The starting design, an 87-residue minibinder, lay with its third and fourth helices against the strands and adjoining loops of its target, a Hyphomicrobiales protein annotated as a twin-arginine translocation pathway signal.

Target: MTSRRVVLGAIGIAVAMAGGGPAHAEWRVRELQESSGSGPAIEMSYRSSGERLTMLCSAGAAFVSFAPGYRLPEVPGGIFEGHYSVDNGPLKPIRWRVTQFSAFVTARFAELFLADIAGAAQVFIKFPAVEQTYDVTPLAHHARQLKAVCRLGS

Starting design: MSKIIKDAFENPGSFDQKEISKEIRKYFKNEEEIKAVQKQLDKIAEKLEEELEEEDEEEEDEEEREKFYVLAILYSILDKKIEELEE

Predicted starting complex, target first:
């Protein structure tokens, strides 16, 4: 019987390669310079099979939301701790506030999360009911703008 | 408080982050009040996400996206205020 520790490394590599093809087709990036009273913004969204992961910087505010395409089993209004890992690094905590069909990262953790993934190749997200790895290399072109618009490092 | 929030969404193009932050500091003194407003925002967020999802294969509705950006800013202000009160 061999250890399962190698499986974690293989899973990370395999998922990154699966997302590394024409990955721009799965991500959409919108940049807004000064069109709203909220100031400049950058929105990055991933869609697959009814699932949506949205990341938004707007005038120094960081926002991350997840919509799995089905009703979340958690009690609406509840907050839970999840985890994420950047580029097969250590698991880090992240807190989600749940509604019926969406979950929102709380603001402080949204800032930390976006600062971590700016310029990364992949991120693994472990939400209580869902585990998913995202290829975030398409966002690398926006890493400096993302840090500037969200004012990361506050 | 819901009036201040509703006014921000009625005129998202003229939303002023500094003014709203000032009003929130002025009116919200405890965690319970802030959490009540967050609950109202959660209902708005869920509706906006449904609307934005439904229009994703059509022309974008810039007004709806501006409301979404306003929402992100309000969440950030309220969450940070809760952290201040918990210290």
């Amino acid at each position: 019987m061999t250890s399962r520790r190698v499986v974690l490394g293989a899973i990370g590599i395999a998922v990154a390669m699966a997302g590394g093809g024409p990955a721009h087709a799965e991500w959409r990036v919108r940049e807004l310079q000064e069109s709203s009273g909220s100031g400049p913004a950058i929105e990055m969204s991933y869609r697959s099979s009814g699932e949506r992961l949205t990341m938004l910087c707007s005038a120094g505010a960081a926002f991350v939301s997840f919509a799995p395409g089905y009703r979340l089993p958690e009690v609406p209004g509840g907050i839970f701790e999840g985890h994420y890992s950047v580029d097969n690094g250590p698991l880090k905590p992240i807190r989600w506030r749940v509604t019926q069909f969406s979950a929102f990262v709380t603001a402080r953790f949204a800032e930390l999360f976006l600062a971590d993934i700016a310029g990364a190749a992949q991120v693994f997200i472990k939400f209580p009911a869902v585990e998913q790895t995202y290829d975030v290399t398409p966002l690398a072109h926006h890493a400096r703008q993302l840090k500037a618009v969200c004012r990361l490092g506050s | 408080m819901s009036k201040i929030i509703k006014d921000a969404f009625e005129n998202p193009g003229s939303f002023d982050q500094k003014e709203i932050s000032k009003e929130i500091r002025k009116y919200f003194k405890n965690e319970e009040e802030i959490k009540a407003v967050q609950k109202q925002l959660d209902k708005i967020a869920e509706k906006l996400e449904e609307e934005l999802e439904e229009e994703d294969e059509e022309e974008e509705d810039e007004e709806e996206r501006e409301k979404f950006y306003v929402l992100a800013i309000l969440y950030s202000i309220l969450d940070k205020k809760i952290e201040e009160l918990e210290e």

The binder's Phe68, Tyr69, Ala72 and Tyr75 covered a hydrophobic patch formed by the target's Leu32, Leu56, Phe63 and Phe104. Around it, binder carboxylates paired with the target's Arg28, Arg30 and Arg97. All structures and outcomes described here are a model's predictions, unverified by measurement.

In p.Ile34Val/p.Glu60Met, Ile34 had been clear of the target, while Glu60 had formed salt bridges with its Arg28 and Arg30. Predicted affinity was lower than for the starting design. The binder moved, and Met60 only grazed the target's Glu43 and Thr54, so the lost charge pairing was a plausible cause.

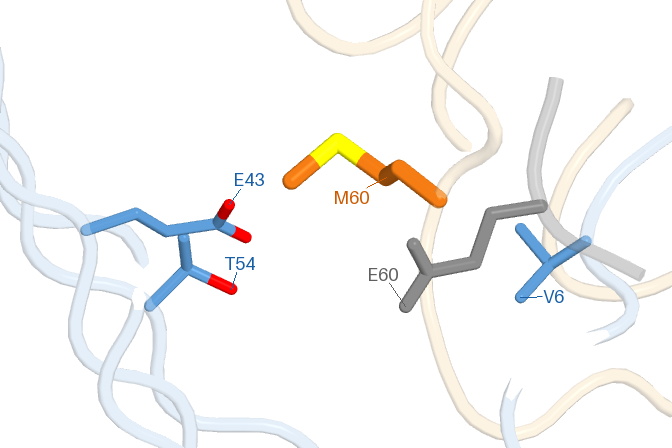
p.Glu60Met near target Glu43 and Thr54, with the old side chain gray, the new one orange and target residues blue. In every panel, a dashed line is a polar contact in that particular model; the text counts only contacts that most of the models share.

Variant p.Asp42Tyr/p.Glu49Met replaced Asp42, which paired with target Arg97, and Glu49, which hydrogen-bonded to target Ser65 and Ser102. When it was modeled, the complex was destabilized. Tyr42 rested on the target's Thr99 and Met49 on its Phe104, but nonpolar contact apparently did not repay the polar bonds given up.

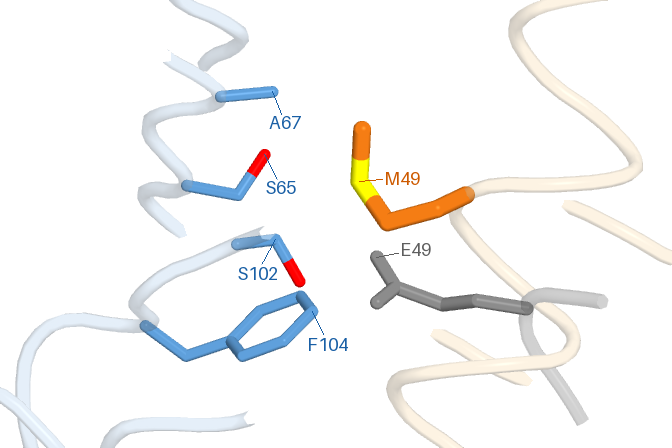
p.Glu49Met with target Ser65, Ser102 and Phe104.

Before p.Glu66Tyr/p.Tyr69Ala, Glu66 had brushed target Ser35, and Tyr69 had lain against target Leu32, Ala41 and Leu56 while hydrogen-bonding to Glu43. Modeling suggested poorer binding. Tyr66 found no lasting partner, and Ala69 hardly reached target Leu56, probably leaving the patch underfilled.

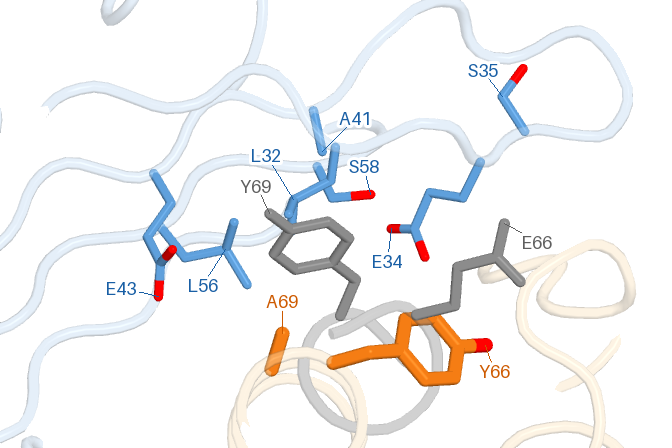
p.Tyr69Ala and p.Glu66Tyr with target Leu32, Ser35, Glu43 and Leu56.

Consider p.Gln17His/p.Glu83Asn, where Gln17 had skimmed target Ala59 and Glu83 had leaned on target Arg108. It tended to worsen predicted binding. His17 settled against that alanine, but the shorter, neutral Asn83 almost lost the arginine, which may have preferred an acidic neighbor.

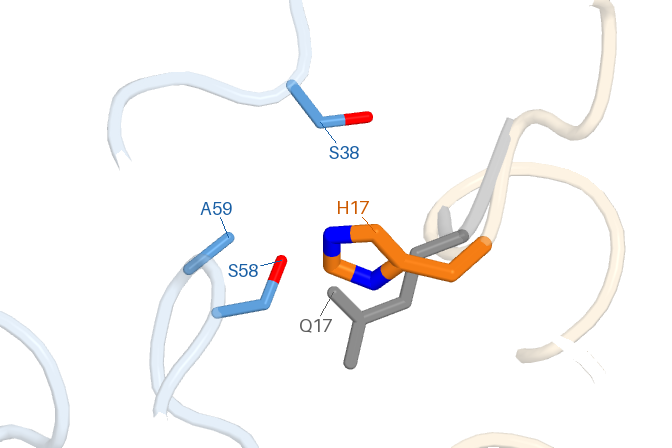
p.Gln17His with target Ser38, Ser58 and Ala59.

The conservative pair p.Asp56Glu/p.Arg65Lys altered Asp56, marginally in contact with target Arg28, and Arg65, salt-bridged to target Glu43 beside Arg30. According to the model, it likely diminished binding. Glu56 held no contact, and although Lys65 kept the bridge, the binder's Glu60 lost target Arg30 and its Tyr69 lost the hydrogen bond to Glu43. Preserving charge seemingly did not preserve the surrounding network.

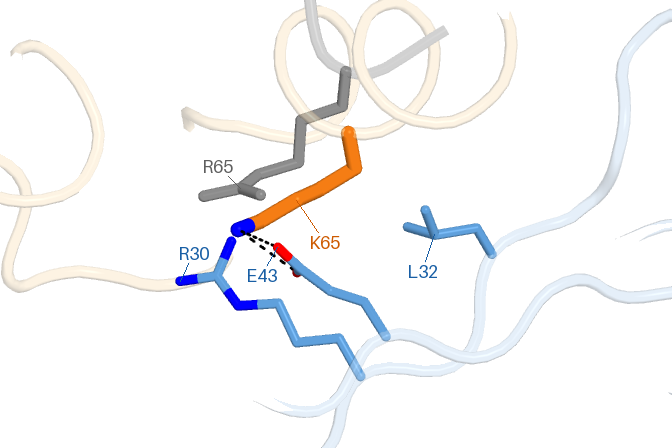
p.Arg65Lys with target Arg30, Leu32 and Glu43.

In p.Glu46Lys/p.Glu66Leu, Glu46 had hydrogen-bonded to the target backbone at Gln100 and Phe101, and Glu66 had been just within reach of target Ser35. Computed affinity fell. The binder shifted, Leu66 made no stable contact, and Lys46 merely lay against target Gln100, presumably because an amine cannot accept backbone hydrogen bonds as a carboxylate does.

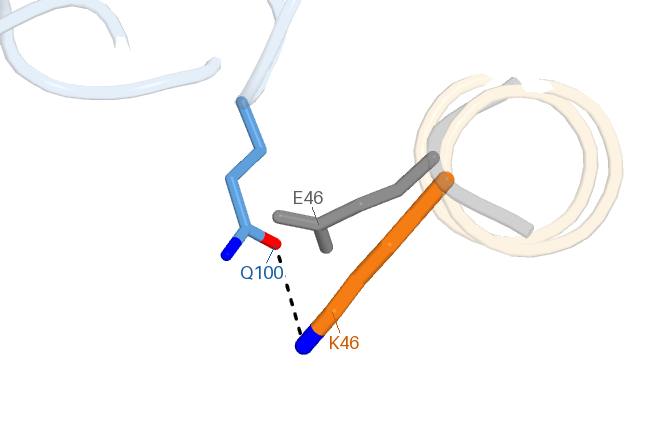
p.Glu46Lys with target Gln100.

Variant p.Glu53Met/p.Glu60Phe/p.Glu66Gln removed Glu60's bridges to target Arg28 and Arg30, along with the light contacts of Glu53 with target Gly50 and Arg52 and of Glu66 with Ser35. The modeled complex was less stable. Met53 met target Gly69, Phe60 grazed target Arg52, and Gln66 was free. Stripping acids from beside an arginine-rich surface probably hurt.

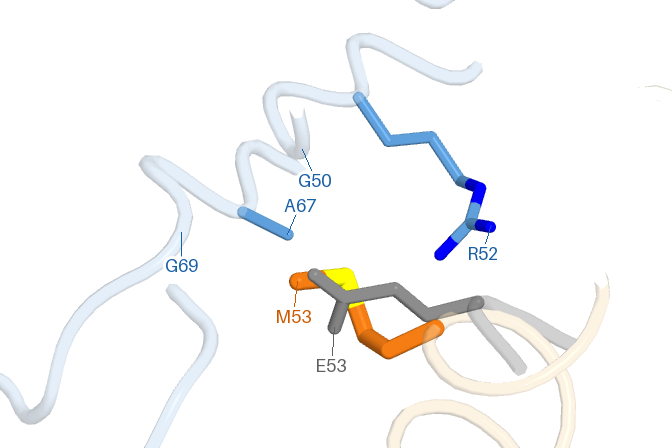
p.Glu53Met with target Gly50, Arg52 and Gly69.

Before p.Ile73Val/p.Asp79Lys, Ile73 had sat on target Ser58 and Ala61, while Asp79 had bonded to target Arg97 and the Ala107 backbone. The prediction pointed to weaker binding. Val73 scarcely reached target Ser58, and Lys79 bonded to the target's Val105 backbone instead. Either the reduced packing or a positive charge near target Arg97 could have been responsible.

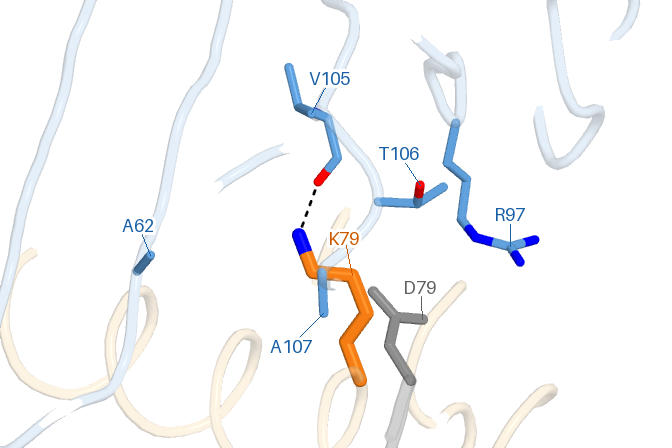
p.Asp79Lys with target Arg97, Val105, Thr106 and Ala107.

Take p.Gln38Glu/p.Glu53Met/p.Glu60Met, in which Gln38 had been loosely against target Arg97, Glu53 loosely against Gly50 and Arg52, and Glu60 paired with Arg28 and Arg30. In the model, binding tended to worsen. Glu38 gained a salt bridge to target Arg97 and Met53 found target Phe101, but Met60 only brushed target Arg52. The new bridge apparently could not offset the lost ones and the accompanying displacement.

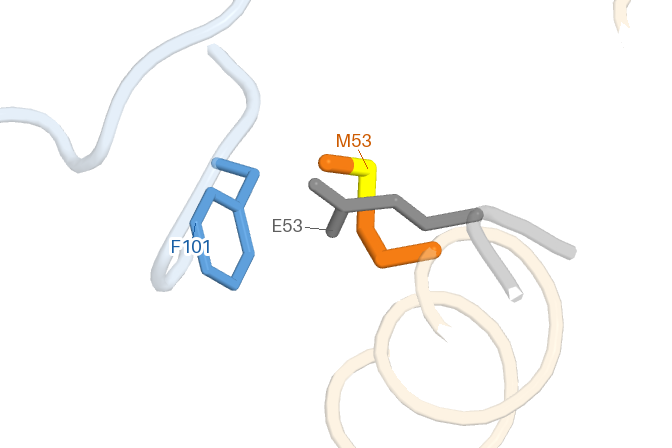
p.Glu53Met with target Phe101.

Variant p.Asp42Asn/p.Glu46Ser/p.Phe68His changed Asp42, the partner of target Arg97; Glu46, which held the target's Gln100 and Phe101 backbone; and Phe68, which covered target Thr54, Leu56 and Phe63. The model indicated that binding was likely greatly diminished. It could not place the binder reliably, so no new contacts could be read. Weakening polar anchors and the hydrophobic center together may have been too much.

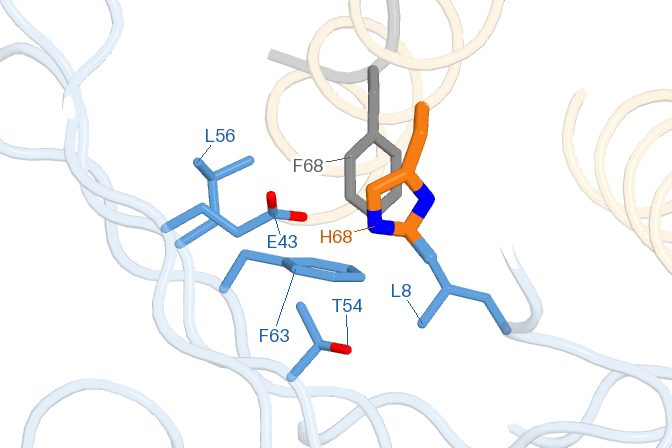
p.Phe68His with target Thr54, Leu56 and Phe63.

In p.Phe15His/p.Glu50Asn, Phe15 had rested on target Ser38, and Glu50 had had no regular partner. Predicted affinity was lower. Neither new residue engaged the target, and as the binder moved, its Asp42 separated from target Arg97. The contacts did not explain how such peripheral replacements caused this.

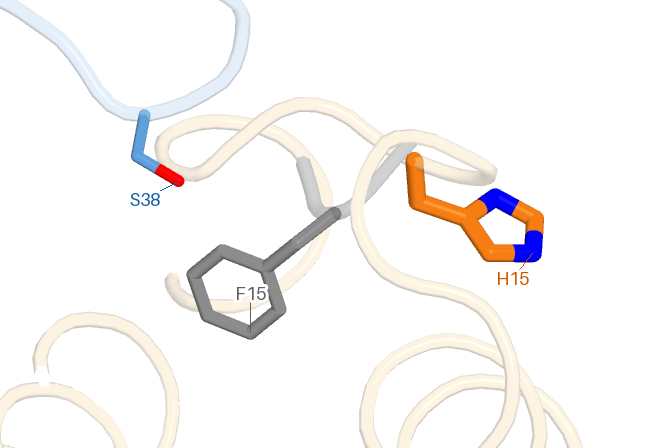
p.Phe15His with target Ser38.

With p.Leu48Ile/p.Glu58Asp, neither original residue had made a lasting target contact. When it was modeled, the complex was stabilized, and this became the best design so far. The binder resettled with Ile48 against target Phe63 and Phe104, while Asp58 stayed free. Fuller coverage of those aromatic rings was the likely gain, though the replacements were not tried separately.

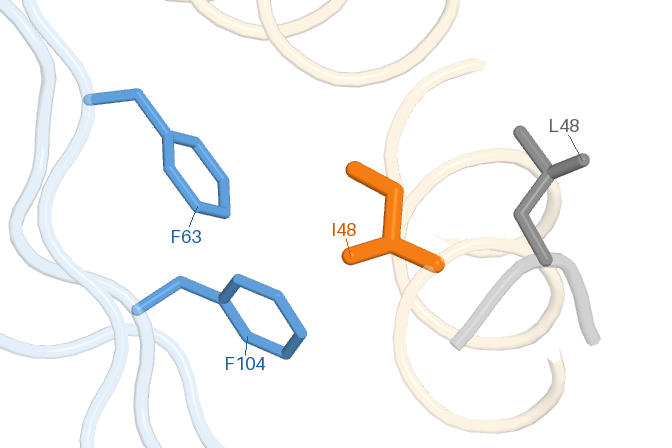
p.Leu48Ile with target Phe63 and Phe104.

On that background, p.Glu57Pro/p.Asp79Ser replaced the unengaged Glu57 and also Asp79, which bonded to target Arg97 and the Ala107 backbone. The calculation suggested better binding, and both replacements were carried forward. Pro57 lay against target Arg47 and made a backbone hydrogen bond to Arg28. Ser79 gave up the salt bridge but, unlike the earlier lysine, kept the bond to target Ala107, while the binder's Tyr75 gained bonds to the target's Phe104 and Val105 backbone. A stiffer loop, or a small polar residue leaving room for Tyr75, may have helped.

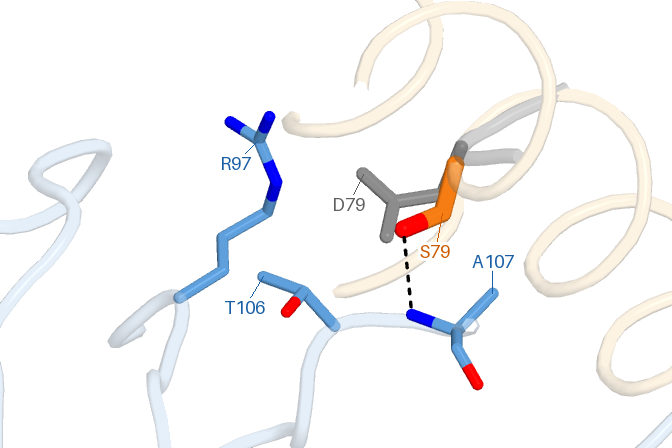
p.Asp79Ser with target Arg97, Thr106 and Ala107.

Consider p.Gln17Leu/p.Tyr69Leu, where Gln17 had skimmed target residues including Ser38 and Ala59, and Tyr69 still covered target Leu32 and Leu56 and bonded to Glu43. Predicted binding tended to be worse than for the best design so far. Leu17 touched target Ser38, and Leu69 kept both target leucines but lost Glu43, suggesting that hydrophobic contact alone was insufficient there.

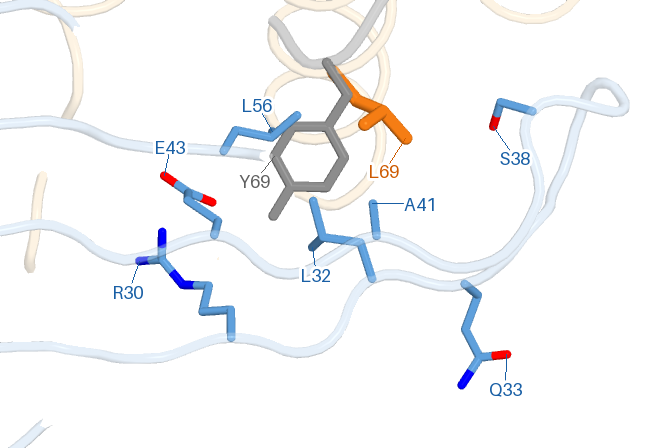
p.Tyr69Leu with target Leu32, Ala41, Glu43 and Leu56.

Variant p.Ser21Leu/p.Leu52Phe/p.Tyr69Arg altered Ser21, which was off the interface; Leu52, which leaned on target Arg52; and Tyr69, with its hydrogen bond to target Glu43. From what the model said, it likely enhanced binding over the best design so far, and it was kept. Leu21 remained free, and Phe52 made a backbone hydrogen bond to target Arg52. Arg69 lay along target Leu32 and Leu56 and salt-bridged Glu43, despite the like charge of nearby Arg30. In the adjusted pose, the binder's Glu62 paired with that arginine and its Asp56 with target Arg47. Like tyrosine, and unlike alanine or leucine, arginine offered both packing and a polar tip, which plausibly contributed.

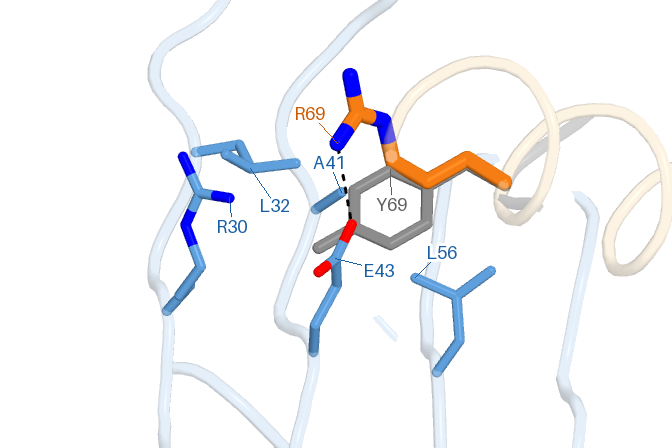
p.Tyr69Arg with target Arg30, Leu32, Glu43 and Leu56.

That variant was the best overall, with a confidently modeled interface and far better predicted binding than the start. It carried p.Ser21Leu/p.Leu48Ile/p.Leu52Phe/p.Glu57Pro/p.Glu58Asp/p.Tyr69Arg/p.Asp79Ser.

Final design: MSKIIKDAFENPGSFDQKEILKEIRKYFKNEEEIKAVQKQLDKIAEKIEEEFEEEDPDEEDEEEREKFRVLAILYSILSKKIEELEE

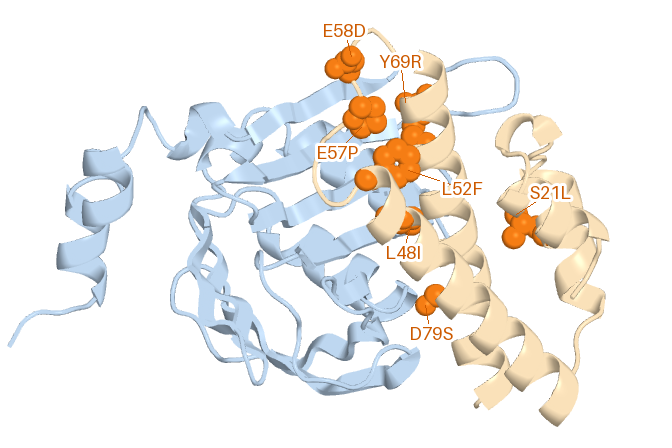
The whole final complex, with the target pale blue, the binder pale orange and side chains differing from the start as orange spheres.

Since replacements always came in groups, the preferences at individual positions remain inferences. The predictions favored hydrophobic cover for the target's Phe63 and Phe104, supplied by the binder's Ile48, Phe68, Ala72 and Tyr75, with Ile73 alongside. At binder position 69 they favored a long side chain able to cross target Leu32 and Leu56 and bond to Glu43, with Arg65 beside it. Position 79 suited a small polar residue bonding to the target's Ala107 backbone, and position 49 a polar group reaching the target loop from Thr99 to Ser102.

Around the rim, the predictions favored binder acids facing target arginines: Asp42 at Arg97, Asp56 at Arg47 and Arg52, Glu62 at Arg30, and Glu83 and Glu87 at Arg108. They argued against hydrophobic replacements at binder positions 42, 49 and 60, lysine at 46 or 79, a purely aliphatic residue at 69, and weakening the hydrophobic center and its polar anchors together.